# Swapping residues in a nanobody against a deazaflavin-dependent oxidoreductase

The target is a nitroreductase family deazaflavin-dependent oxidoreductase from Actinomycetes.

Target: MRGPIQNALRVFTRTMRPVALRSAGKEGSGTSVVRHVGRRSGRTYETPVIAARHDDQFLIALPYGERTDWLKNVLGKGSAAIVASGHTYEVDQPEVIPMAEATAYFRPREQRMHRQFHVETALRVRQQPEAHP

Starting nanobody: QVQLVESGGGLVQAGGSLRLSCAASGFTSFIDVVAWYRQAPGKEREWVAAILDIYDLPRYADSVKGRFTISRDNAKNTVYLQMNSLKPEDTAVYYCNVDDLTSDDDDDRYWGQGTQVTVSA

Backbone model:
Amino acid sequence: MRGPIQNALRVFTRTMRPVALRSAGKEGSGTSVVRHVGRRSGRTYETPVIAARHDDQFLIALPYGERTDWLKNVLGKGSAAIVASGHTYEVDQPEVIPMAEATAYFRPREQRMHRQFHVETALRVRQQPEAHP
Amino acid sequence: QVQLVESGGGLVQAGGSLRLSCAASGFTSFIDVVAWYRQAPGKEREWVAAILDIYDLPRYADSVKGRFTISRDNAKNTVYLQMNSLKPEDTAVYYCNVDDLTSDDDDDRYWGQGTQVTVSA
């Protein structure tokens, strides 16, 4: 039986077209990537997400709520990386907040998606100070 | 260019089933939301179901929950709407809609031409 981590990896690798995988997180892309470490495997995984940036924070919609493996990995480790607009950001201080506190930072089409999918929460993370080499 | 082609409509008796297909071509990036809408004569177009592609997360209008199932086959770049226990009030033209979040243009949404579903009593 496939586990939650294997299902998350399968969804990421099986459902994304090759071009879409290459474009996620790049400059001009509307999709960002969360790079996170598996709680059990210790492996690094990449999960495409819809994120907004505000100052030193990223706000990531949680359409599945708090059950997903990628979110559990980020919350459990307390850190992750976000690939957005061609840059990689080391982030920490993950906190699940109500979407009502985050919605204004998203683009109108993303706000429509949040309403359509009844997205009630977002993950907030903070960009770490400039990382060492 | 992006093209969406709906198929699978037709005439069916109440209680019957149909499966609609939305075949997408011309996409070079990640597809975020695929939705089905319907429009009955003299009515406004209404949302029926949607799937958030990156998470394989379906959502349904209350009027179709438990009867309709949205699914996809990424290998064929096709989204399906399985419609069971059809009722006369499901009669409408069904449209596929794609919202491509990789685009910077907020109006960059794509629609198909529609497929007629007619449910007779």
């Amino acid at each position: 039986m496939r586990g939650p981590i294997q299902n998350a990896l399968r969804v990421f690798t099986r459902t994304m077209r090759p071009v879409a995988l290459r474009s996620a997180g790049k400059e001009g892309s509307g999709t960002s990537v969360v790079r996170h470490v598996g709680r059990r495997s210790g492996r690094t995984y990449e999960t495409p997400v819809i994120a907004a940036r505000h100052d030193d924070q990223f706000l990531i919609a949680l359409p599945y709520g708090e059950r997903t493996d990628w979110l559990k990995n980020v919350l459990g480790k307390g850190s992750a990386a976000i690939v957005a607009s061609g840059h990689t950001y080391e982030v920490d201080q993950p906190e699940v907040i109500p979407m009502a506190e985050a919605t204004a930072y998203f683009r109108p089409r993303e706000q429509r998606m949040h309403r359509q999918f009844h997205v009630e929460t977002a993950l907030r993370v903070r960009q770490q100070p400039e990382a060492h080499p | 260019q992006v093209q969406l082609v709906e198929s699978g409509g037709g005439l069916v008796q109440a209680g019957g089933s149909l499966r609609l297909s939305c075949a997408a071509s011309g996409f070079t990036s990640f597809i975020d939301v695929v939705a089905w809408y319907r429009q009955a004569p003299g009515k406004e177009r209404e949302w029926v179901a949607a799937i958030l592609d990156i998470y394989d997360l379906p959502r349904y209008a209350d009027s179709v929950k438990g009867r309709f199932t949205i699914s996809r086959d990424n290998a064929k770049n096709t989204v399906y709407l399985q419609m069971n226990s059809l009722k006369p009030e499901d009669t409408a033209v069904y449209y596929c809609n794609v919202d491509d979040l990789t685009s910077d243009d907020d109006d960059d949404r794509y629609w198909g031409q529609g497929t007629q579903v007619t449910v007779s009593a």

Every structure and every binding result below comes out of a model; none has been measured at the bench.

## The second loop, CDR2

What happens when Asp56 to Arg and Pro58 to Thr in CDR2 are combined with Thr102 to Ala in CDR3, counting residues straight along the chain? The starting design has no pose the model trusts, so the old contacts are unknown.

The trio is predicted to stabilize the complex, and this mutant becomes the current lead. Arg56 now makes a hydrogen bond from its backbone to the target's Tyr64. Thr58 lightly grazes Phe117, and Ala102 does the same to Gly30, Arg107 and Arg109. With no earlier pose to compare, these contacts cannot say which swap matters or why.

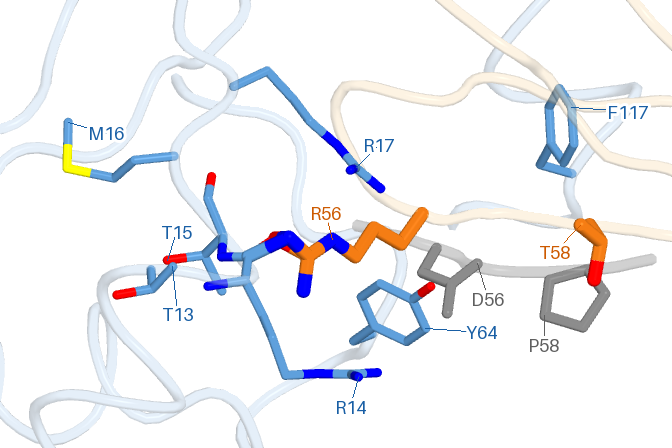
The swaps Asp56 to Arg and Pro58 to Thr are shown near target residues including Tyr64 and Phe117, with old side chains gray, new ones orange and the target's residues blue. Each close-up shows one of several predicted models, with close polar atoms joined by dashes; the description keeps to bonds found in a majority of the models.

How does the current lead respond to a single swap, Arg56 to Gly? Arg56 sits in CDR2 and touches the target's Tyr64 through a backbone hydrogen bond.

Predicted affinity is lower, so Arg56 stays. The model offers no reliable pose for the mutant, which leaves the fate of the Tyr64 contact open. Glycine removes the whole side chain, yet the known contact is made by the backbone, so the contacts do not explain the loss.

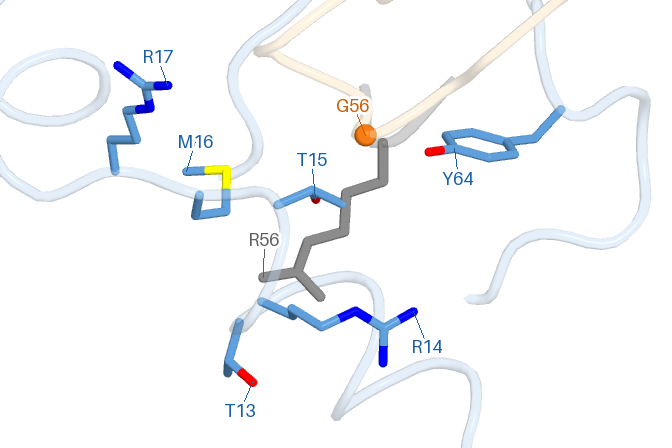
The swap Arg56 to Gly is shown with target residues including Arg14, Arg17 and Tyr64.

What does Tyr55 to Leu, one position earlier in CDR2, do on its own? Tyr55 lies against the target's Val49, Ile50 and Pro63. Its side chain hydrogen-bonds to the backbone of Ile50, and its own backbone bonds to Tyr64.

Computed binding goes up, and the leucine mutant is the new current lead. Leu55 rests on Pro48 and keeps the backbone bond to Tyr64. Elsewhere, the binder's Tyr37 gains a hydrogen bond to Gln116, while Ser103 loses a backbone bond to Arg109. A plausible reason is that a purely nonpolar side chain suits this largely nonpolar patch better than one carrying a hydroxyl.

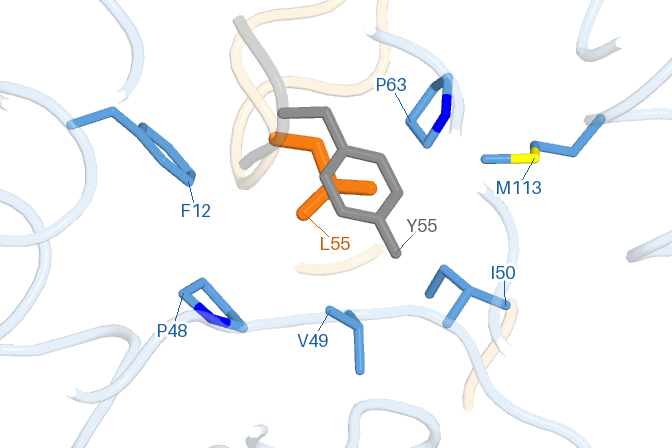
The swap Tyr55 to Leu is shown with target residues including Pro48, Val49, Ile50 and Pro63.

## The third loop, CDR3, and the tip of the first

What if Ile31 to Ala in CDR1 is joined by Asp99 to Phe and Arg109 to Glu in CDR3? Ile31 sits on the target's Gly30. Asp99 lies against the target's Arg109 and forms salt bridges with Arg109 and Arg112. The binder's own Arg109 has no lasting contact.

Predicted affinity rises by a large margin, and all three swaps are carried forward. Ala31 still covers Gly30. Phe99 spreads over the target's Arg109, Arg112 and Met113, while Glu109 forms a salt bridge with Arg112. Leu55 and Leu101 both come to rest on Ile50, and Asn97 gains a hydrogen bond to Arg112, though Leu55 gives up its backbone bond to Tyr64. Probably the new negative charge at 109 meets Arg112 while the aromatic ring adds contact area, but the trio is not separated.

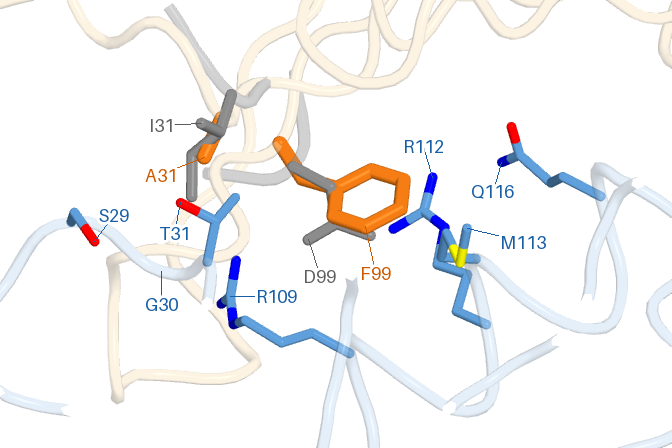
The swaps Asp99 to Phe and Ile31 to Ala are shown with target residues including Gly30, Arg109, Arg112 and Met113.

How does the current lead take Phe99 to Gly, Asp107 to Asn and Asp108 to Leu, all in CDR3? Phe99 covers the target's Arg109, Arg112 and Met113; the two aspartates only skim Arg109.

Together they are predicted to be severely damaging, and the lead stands. The binder settles in a shifted pose where Gly99, Asn107 and Leu108 each have only slight contact with Arg109. Phe30 leaves Ala20, Ala31 leaves Gly30, and Asn97 loses its bond to Arg112. New backbone bonds from Leu55 to Tyr64 and from Asp106 to Arg109 do not make up for this. Glycine has no side chain to cover the surface that Phe99 covered, a likely part of the cost.

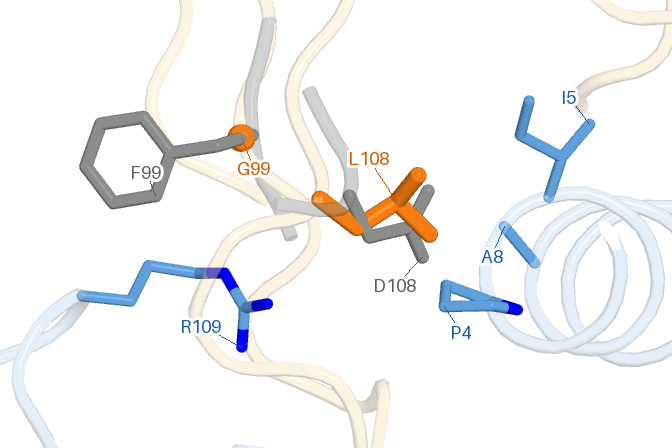
The swaps Phe99 to Gly and Asp108 to Leu are shown with target residues Pro4, Ile5, Ala8 and Arg109, the old binder laid onto the new pose.

What follows from Ala31 to Pro in CDR1 with Asp100 to Glu and Asp108 to Asn in CDR3? Ala31 rests on the target's Gly30, Asp100 gives Arg109 a backbone hydrogen bond, and Asp108 grazes Arg109.

Computed binding goes down steeply, and the lead is unchanged. Pro31 has no lasting contact, and Glu100 and Asn108 only graze Arg109. Phe30 drops away from Val19 and Ala20, and Val33 from Met113, while Tyr37 gains a hydrogen bond to Arg112 and Leu55 a backbone bond to Tyr64. Proline is rigid, which may disturb CDR1, but the other swaps could share the blame.

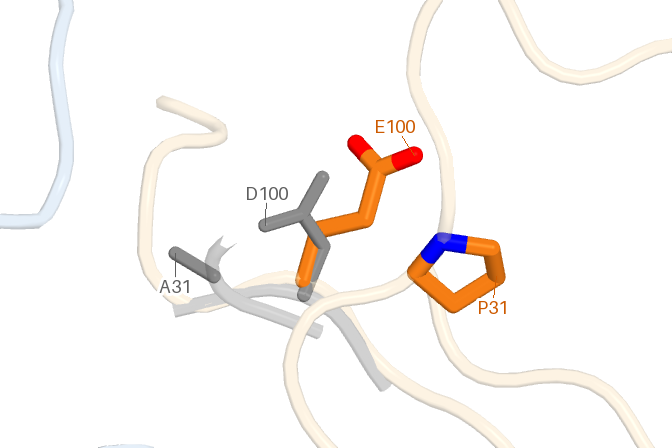
The swaps Ala31 to Pro and Asp100 to Glu are shown with the old binder laid onto the new pose, where no target residue is close enough to be drawn.

Can Leu55 to Val, Asp100 to Gln and Ala102 to Ser be told apart from the current lead? Leu55 sits on the target's Pro48 and Ile50, Asp100 bonds to Arg109 through its backbone, and Ala102 rests on Ser29.

They can: the mutant is predicted to destabilize the complex strongly, and it is set aside. In a shifted pose, Val55 turns to Tyr64, with side-chain contact and a backbone bond. Gln100 keeps its backbone bond, and Ser102 makes one to Arg107. Phe30 and Ala31 lose Val19, Ala20 and Gly30, despite new contacts from Ile54, Leu57 and Asp104. Valine is shorter than leucine, which may be why it no longer reaches Pro48 and Ile50.

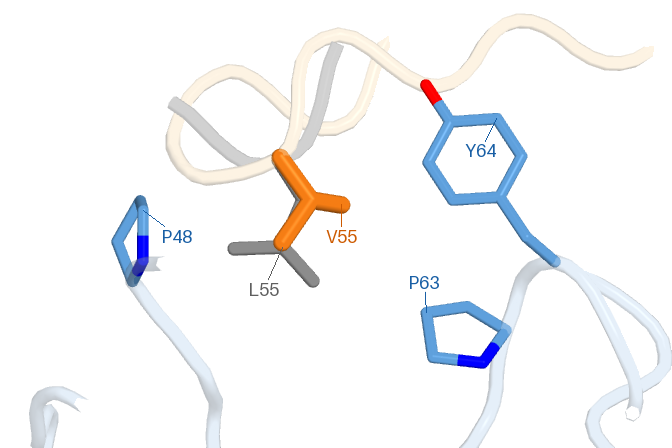
The swap Leu55 to Val is shown with target residues Pro48, Pro63 and Tyr64, the old binder laid onto the new pose.

What do Phe99 to Asn, Asp100 to Phe and Ser103 to Trp do to CDR3? Phe99 covers the target's Arg109, Arg112 and Met113. Asp100 bonds to Arg109, and Ser103 to Arg107 and Arg109, all through the backbone.

Predicted affinity falls far, so the lead keeps its place. The backbone bonds at 100 and 103 survive. Asn99 lies on Arg109 and its side chain hydrogen-bonds to that residue's backbone, but contact with Arg112 and Met113 is gone, as is Asn97's bond to Arg112. A small polar side chain probably cannot replace the broad aromatic one here.

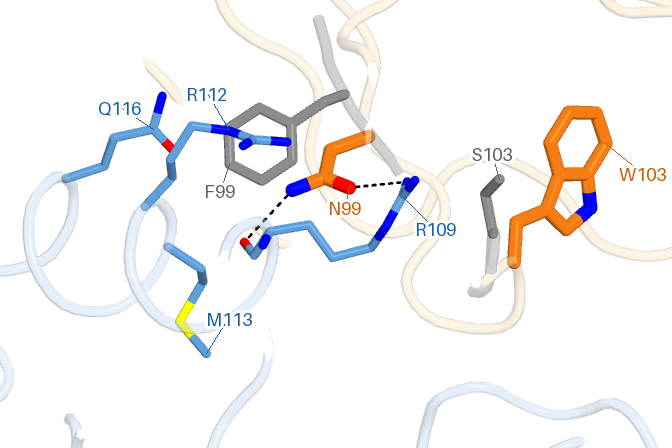
The swaps Phe99 to Asn and Ser103 to Trp are shown with target residues Arg109, Arg112, Met113 and Gln116.

## The nonpolar contacts across all three loops

How do Phe30 to Met and Val33 to Ile in CDR1 combine with Leu101 to Glu in CDR3? Phe30 sits on the target's Val19 and Ala20, and Val33 on Met113 and Phe117. Leu101 touches Ile50, Arg109, Glu110 and Met113, and its backbone bonds to Arg107.

The combination is predicted to be highly damaging, and the lead remains. No trustworthy pose comes back, so the new contacts are unknown. Glutamate puts a charge where leucine meets Ile50 and Met113, a likely cost, though the CDR1 swaps are not cleared.

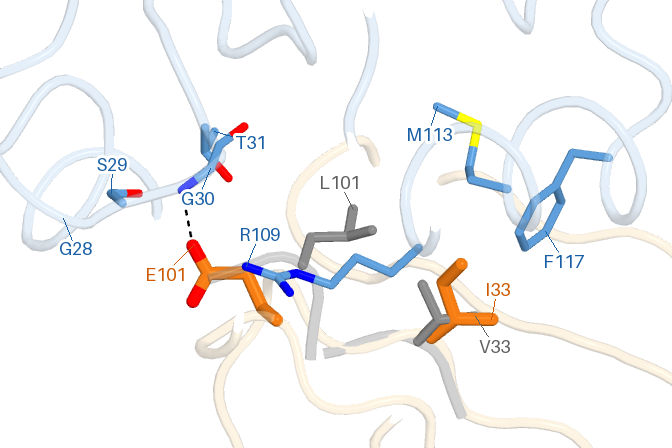
The swaps Leu101 to Glu and Val33 to Ile are shown with target residues including Gly30, Arg109, Met113 and Phe117.

What is the effect of Phe30 to Asn, Leu55 to Tyr and Glu109 to Asp? Phe30 lies on the target's Val19 and Ala20, Leu55 on Pro48 and Ile50, and Glu109 forms a salt bridge with Arg112.

Computed binding is lower, plainly but not drastically, and the lead holds. The pose shifts. Asn30 finds no lasting contact, while Asp109 keeps the salt bridge. Tyr55 touches Val49 and Pro63, bonds to Ile50's backbone through its side chain, and to Tyr64 through its own backbone. Asp104 loses its salt bridge with Arg107. Polar asparagine is a poor match for the nonpolar pair that Phe30 covers, which may account for some of the drop.

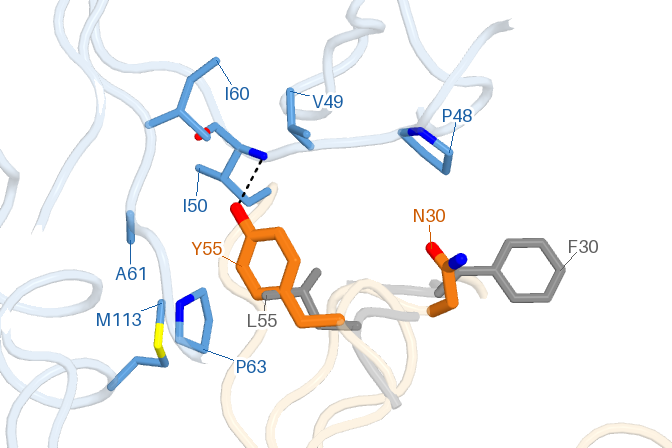
The swaps Leu55 to Tyr and Phe30 to Asn are shown with target residues including Pro48, Val49, Ile50 and Pro63, the old binder laid onto the new pose.

What becomes of the lead with Ile51 to Val and Leu52 to Thr in CDR2, plus Asp108 to Gly in CDR3? Ile51 lightly meets the target's Phe117, Leu52 sits on Met113 and Phe117, and Asp108 skims Arg109.

Predicted affinity is much lower, and none of the swaps is kept. The model returns no dependable pose. Threonine is smaller and more polar than leucine, so it probably serves Met113 and Phe117 less well.

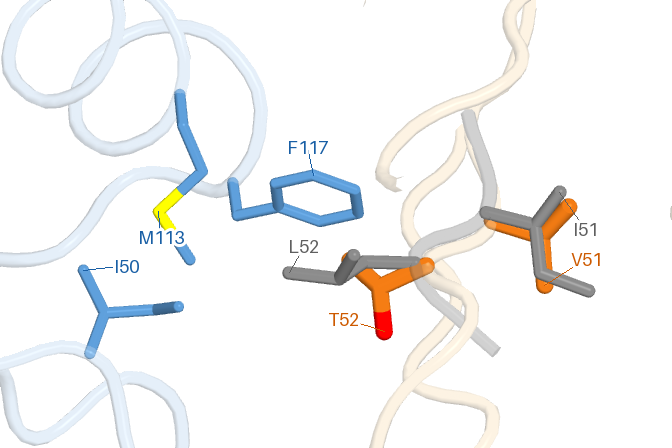
The swaps Leu52 to Thr and Ile51 to Val are shown with target residues Ile50, Met113 and Phe117, the variant laid onto the earlier design's pose.

How does Leu101 to Glu fare beside Val33 to Ser and Asp100 to Gln? Val33 touches the target's Met113 and Phe117, and Asp100 makes its backbone bond to Arg109. Leu101 reaches Ile50, Arg109, Glu110 and Met113, with a backbone bond to Arg107.

The trio is predicted to destabilize the complex heavily, and the lead stays put. Again there is no pose to trust. Glu101 is common to this mutant and an earlier one that also falls far, which fits a charge being unwelcome there without proving it.

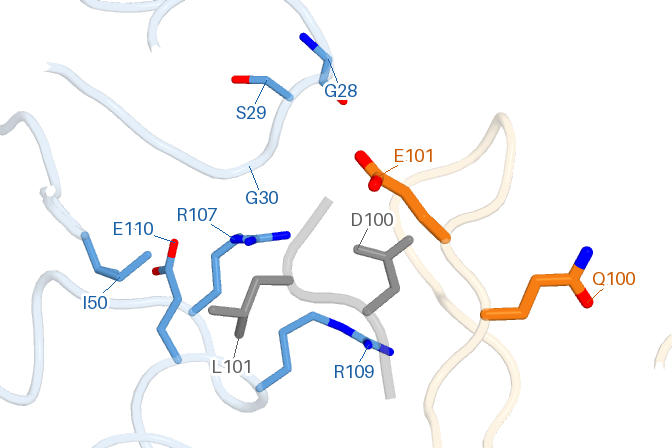
The swaps Leu101 to Glu and Asp100 to Gln are shown with target residues including Ile50, Arg107, Arg109 and Glu110, the variant laid onto the earlier design's pose.

What do Ala31 to Ser, Thr58 to Ile and Ala102 to Ser change, one in each loop? Ala31 rests on the target's Gly30, Thr58 grazes Tyr64 and Phe117, and Ala102 lies on Ser29.

Computed binding drops a long way, and the lead is retained. Ser31 loses its steady contact, yet Ile58 and Ser102 touch what their predecessors touched. Val33 and Phe99 both come off Met113. These modest changes only partly explain so large a fall.

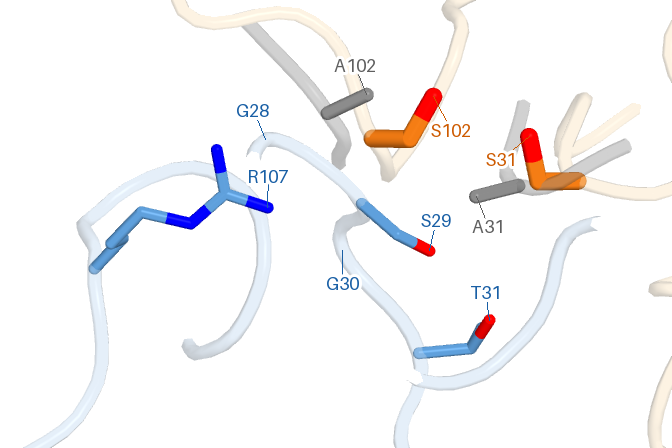
The swaps Ala102 to Ser and Ala31 to Ser are shown with target residues Gly28, Ser29, Gly30, Thr31 and Arg107.

What if CDR2 takes Ile51 to Asp, Leu55 to Ala and Leu57 to Met at once? Ile51 brushes the target's Phe117, Leu55 covers Pro48 and Ile50, and Leu57 sits among Pro63, Tyr64 and Phe117.

The set is predicted to be very damaging, and the lead is untouched. No reliable pose emerges. Asp51 places a charge near aromatic Phe117, a plausible penalty, but the three effects cannot be divided.

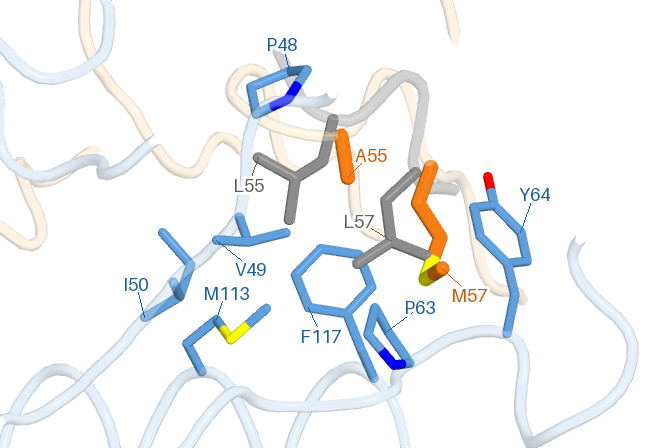
The swaps Leu57 to Met and Leu55 to Ala are shown with target residues including Pro48, Ile50, Tyr64 and Phe117, the variant laid onto the earlier design's pose.

How does the lead answer to Phe30 to Ile, Phe99 to Gly and Ala102 to Thr? Phe30 meets the target's Val19 and Ala20, Phe99 covers Arg109, Arg112 and Met113, and Ala102 rests on Ser29.

Predicted affinity falls heavily, and the lead survives. The model settles on no pose it can support. Both swaps to smaller side chains, at 30 and 99, would be expected to give up contact area, with glycine giving up the most.

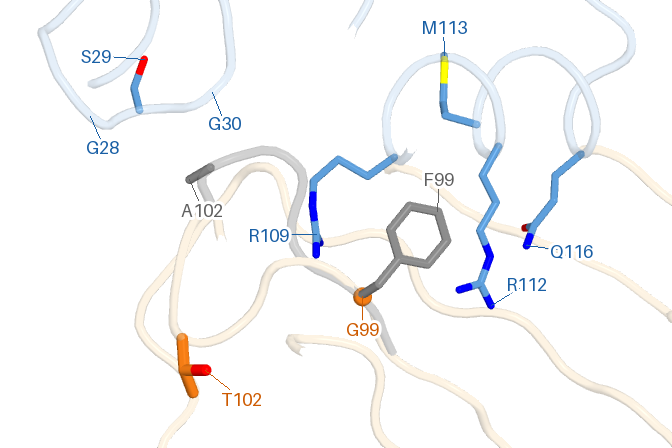
The swaps Ala102 to Thr and Phe99 to Gly are shown with target residues including Ser29, Arg109, Arg112 and Met113, the variant laid onto the earlier design's pose.

## The assembled interface

The overall best is the mutant carrying Ala31, Leu55, Arg56, Thr58, Phe99, Ala102 and Glu109. Its predicted affinity is far higher than the starting design's, and its modelled pose is a confident one.

Best design: QVQLVESGGGLVQAGGSLRLSCAASGFTSFADVVAWYRQAPGKEREWVAAILDILRLTRYADSVKGRFTISRDNAKNTVYLQMNSLKPEDTAVYYCNVFDLASDDDDDEYWGQGTQVTVSA

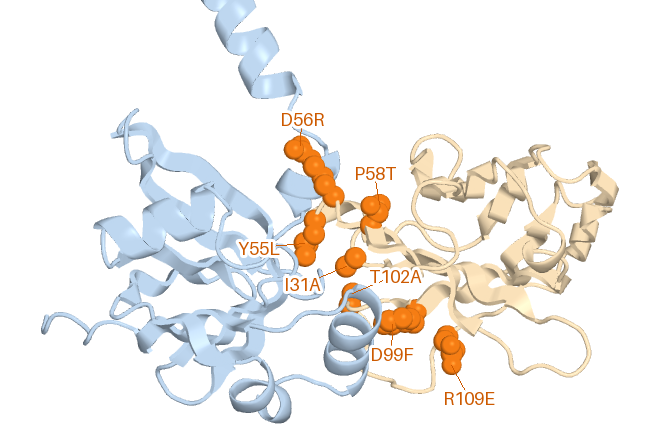
The whole final complex is shown with the target pale blue, the binder pale orange and the side chains that differ from the start as orange spheres.

## What this target wants from a binder

The predictions favor a nonpolar surface ringed by acidic residues. Phe30, Val33, Leu52, Leu55, Leu57 and Leu101 cover the target's nonpolar side chains, from Val19 and Ala20 through Pro48 and Ile50 to Met113 and Phe117. Leucine at 55 has the firmest support: alone, it beats tyrosine, and restoring tyrosine within a group coincides with a loss. Phe99 favors an aromatic ring over Arg109, Arg112 and Met113; glycine and asparagine there appear only in groups that lose.

Around this surface, the target's arginines call for negative charge. Asp104 pairs with Arg107, Asp106 with Arg109, and Glu109 with Arg112. Aspartate at 109 also keeps its salt bridge, so the loss in that group may lie elsewhere.

Small alanines at 31 and 102 are the safer choice near Gly30 and Ser29, since every later replacement belongs to a losing group. Arg56 is worth keeping over glycine, a clean comparison whose cause stays unclear.

The predictions advise against a charge at 101 or 51, polar or shortened side chains at the nonpolar positions, and proline at 31. Most of these warnings come from swaps made together, so each is a likely lesson rather than an isolated one.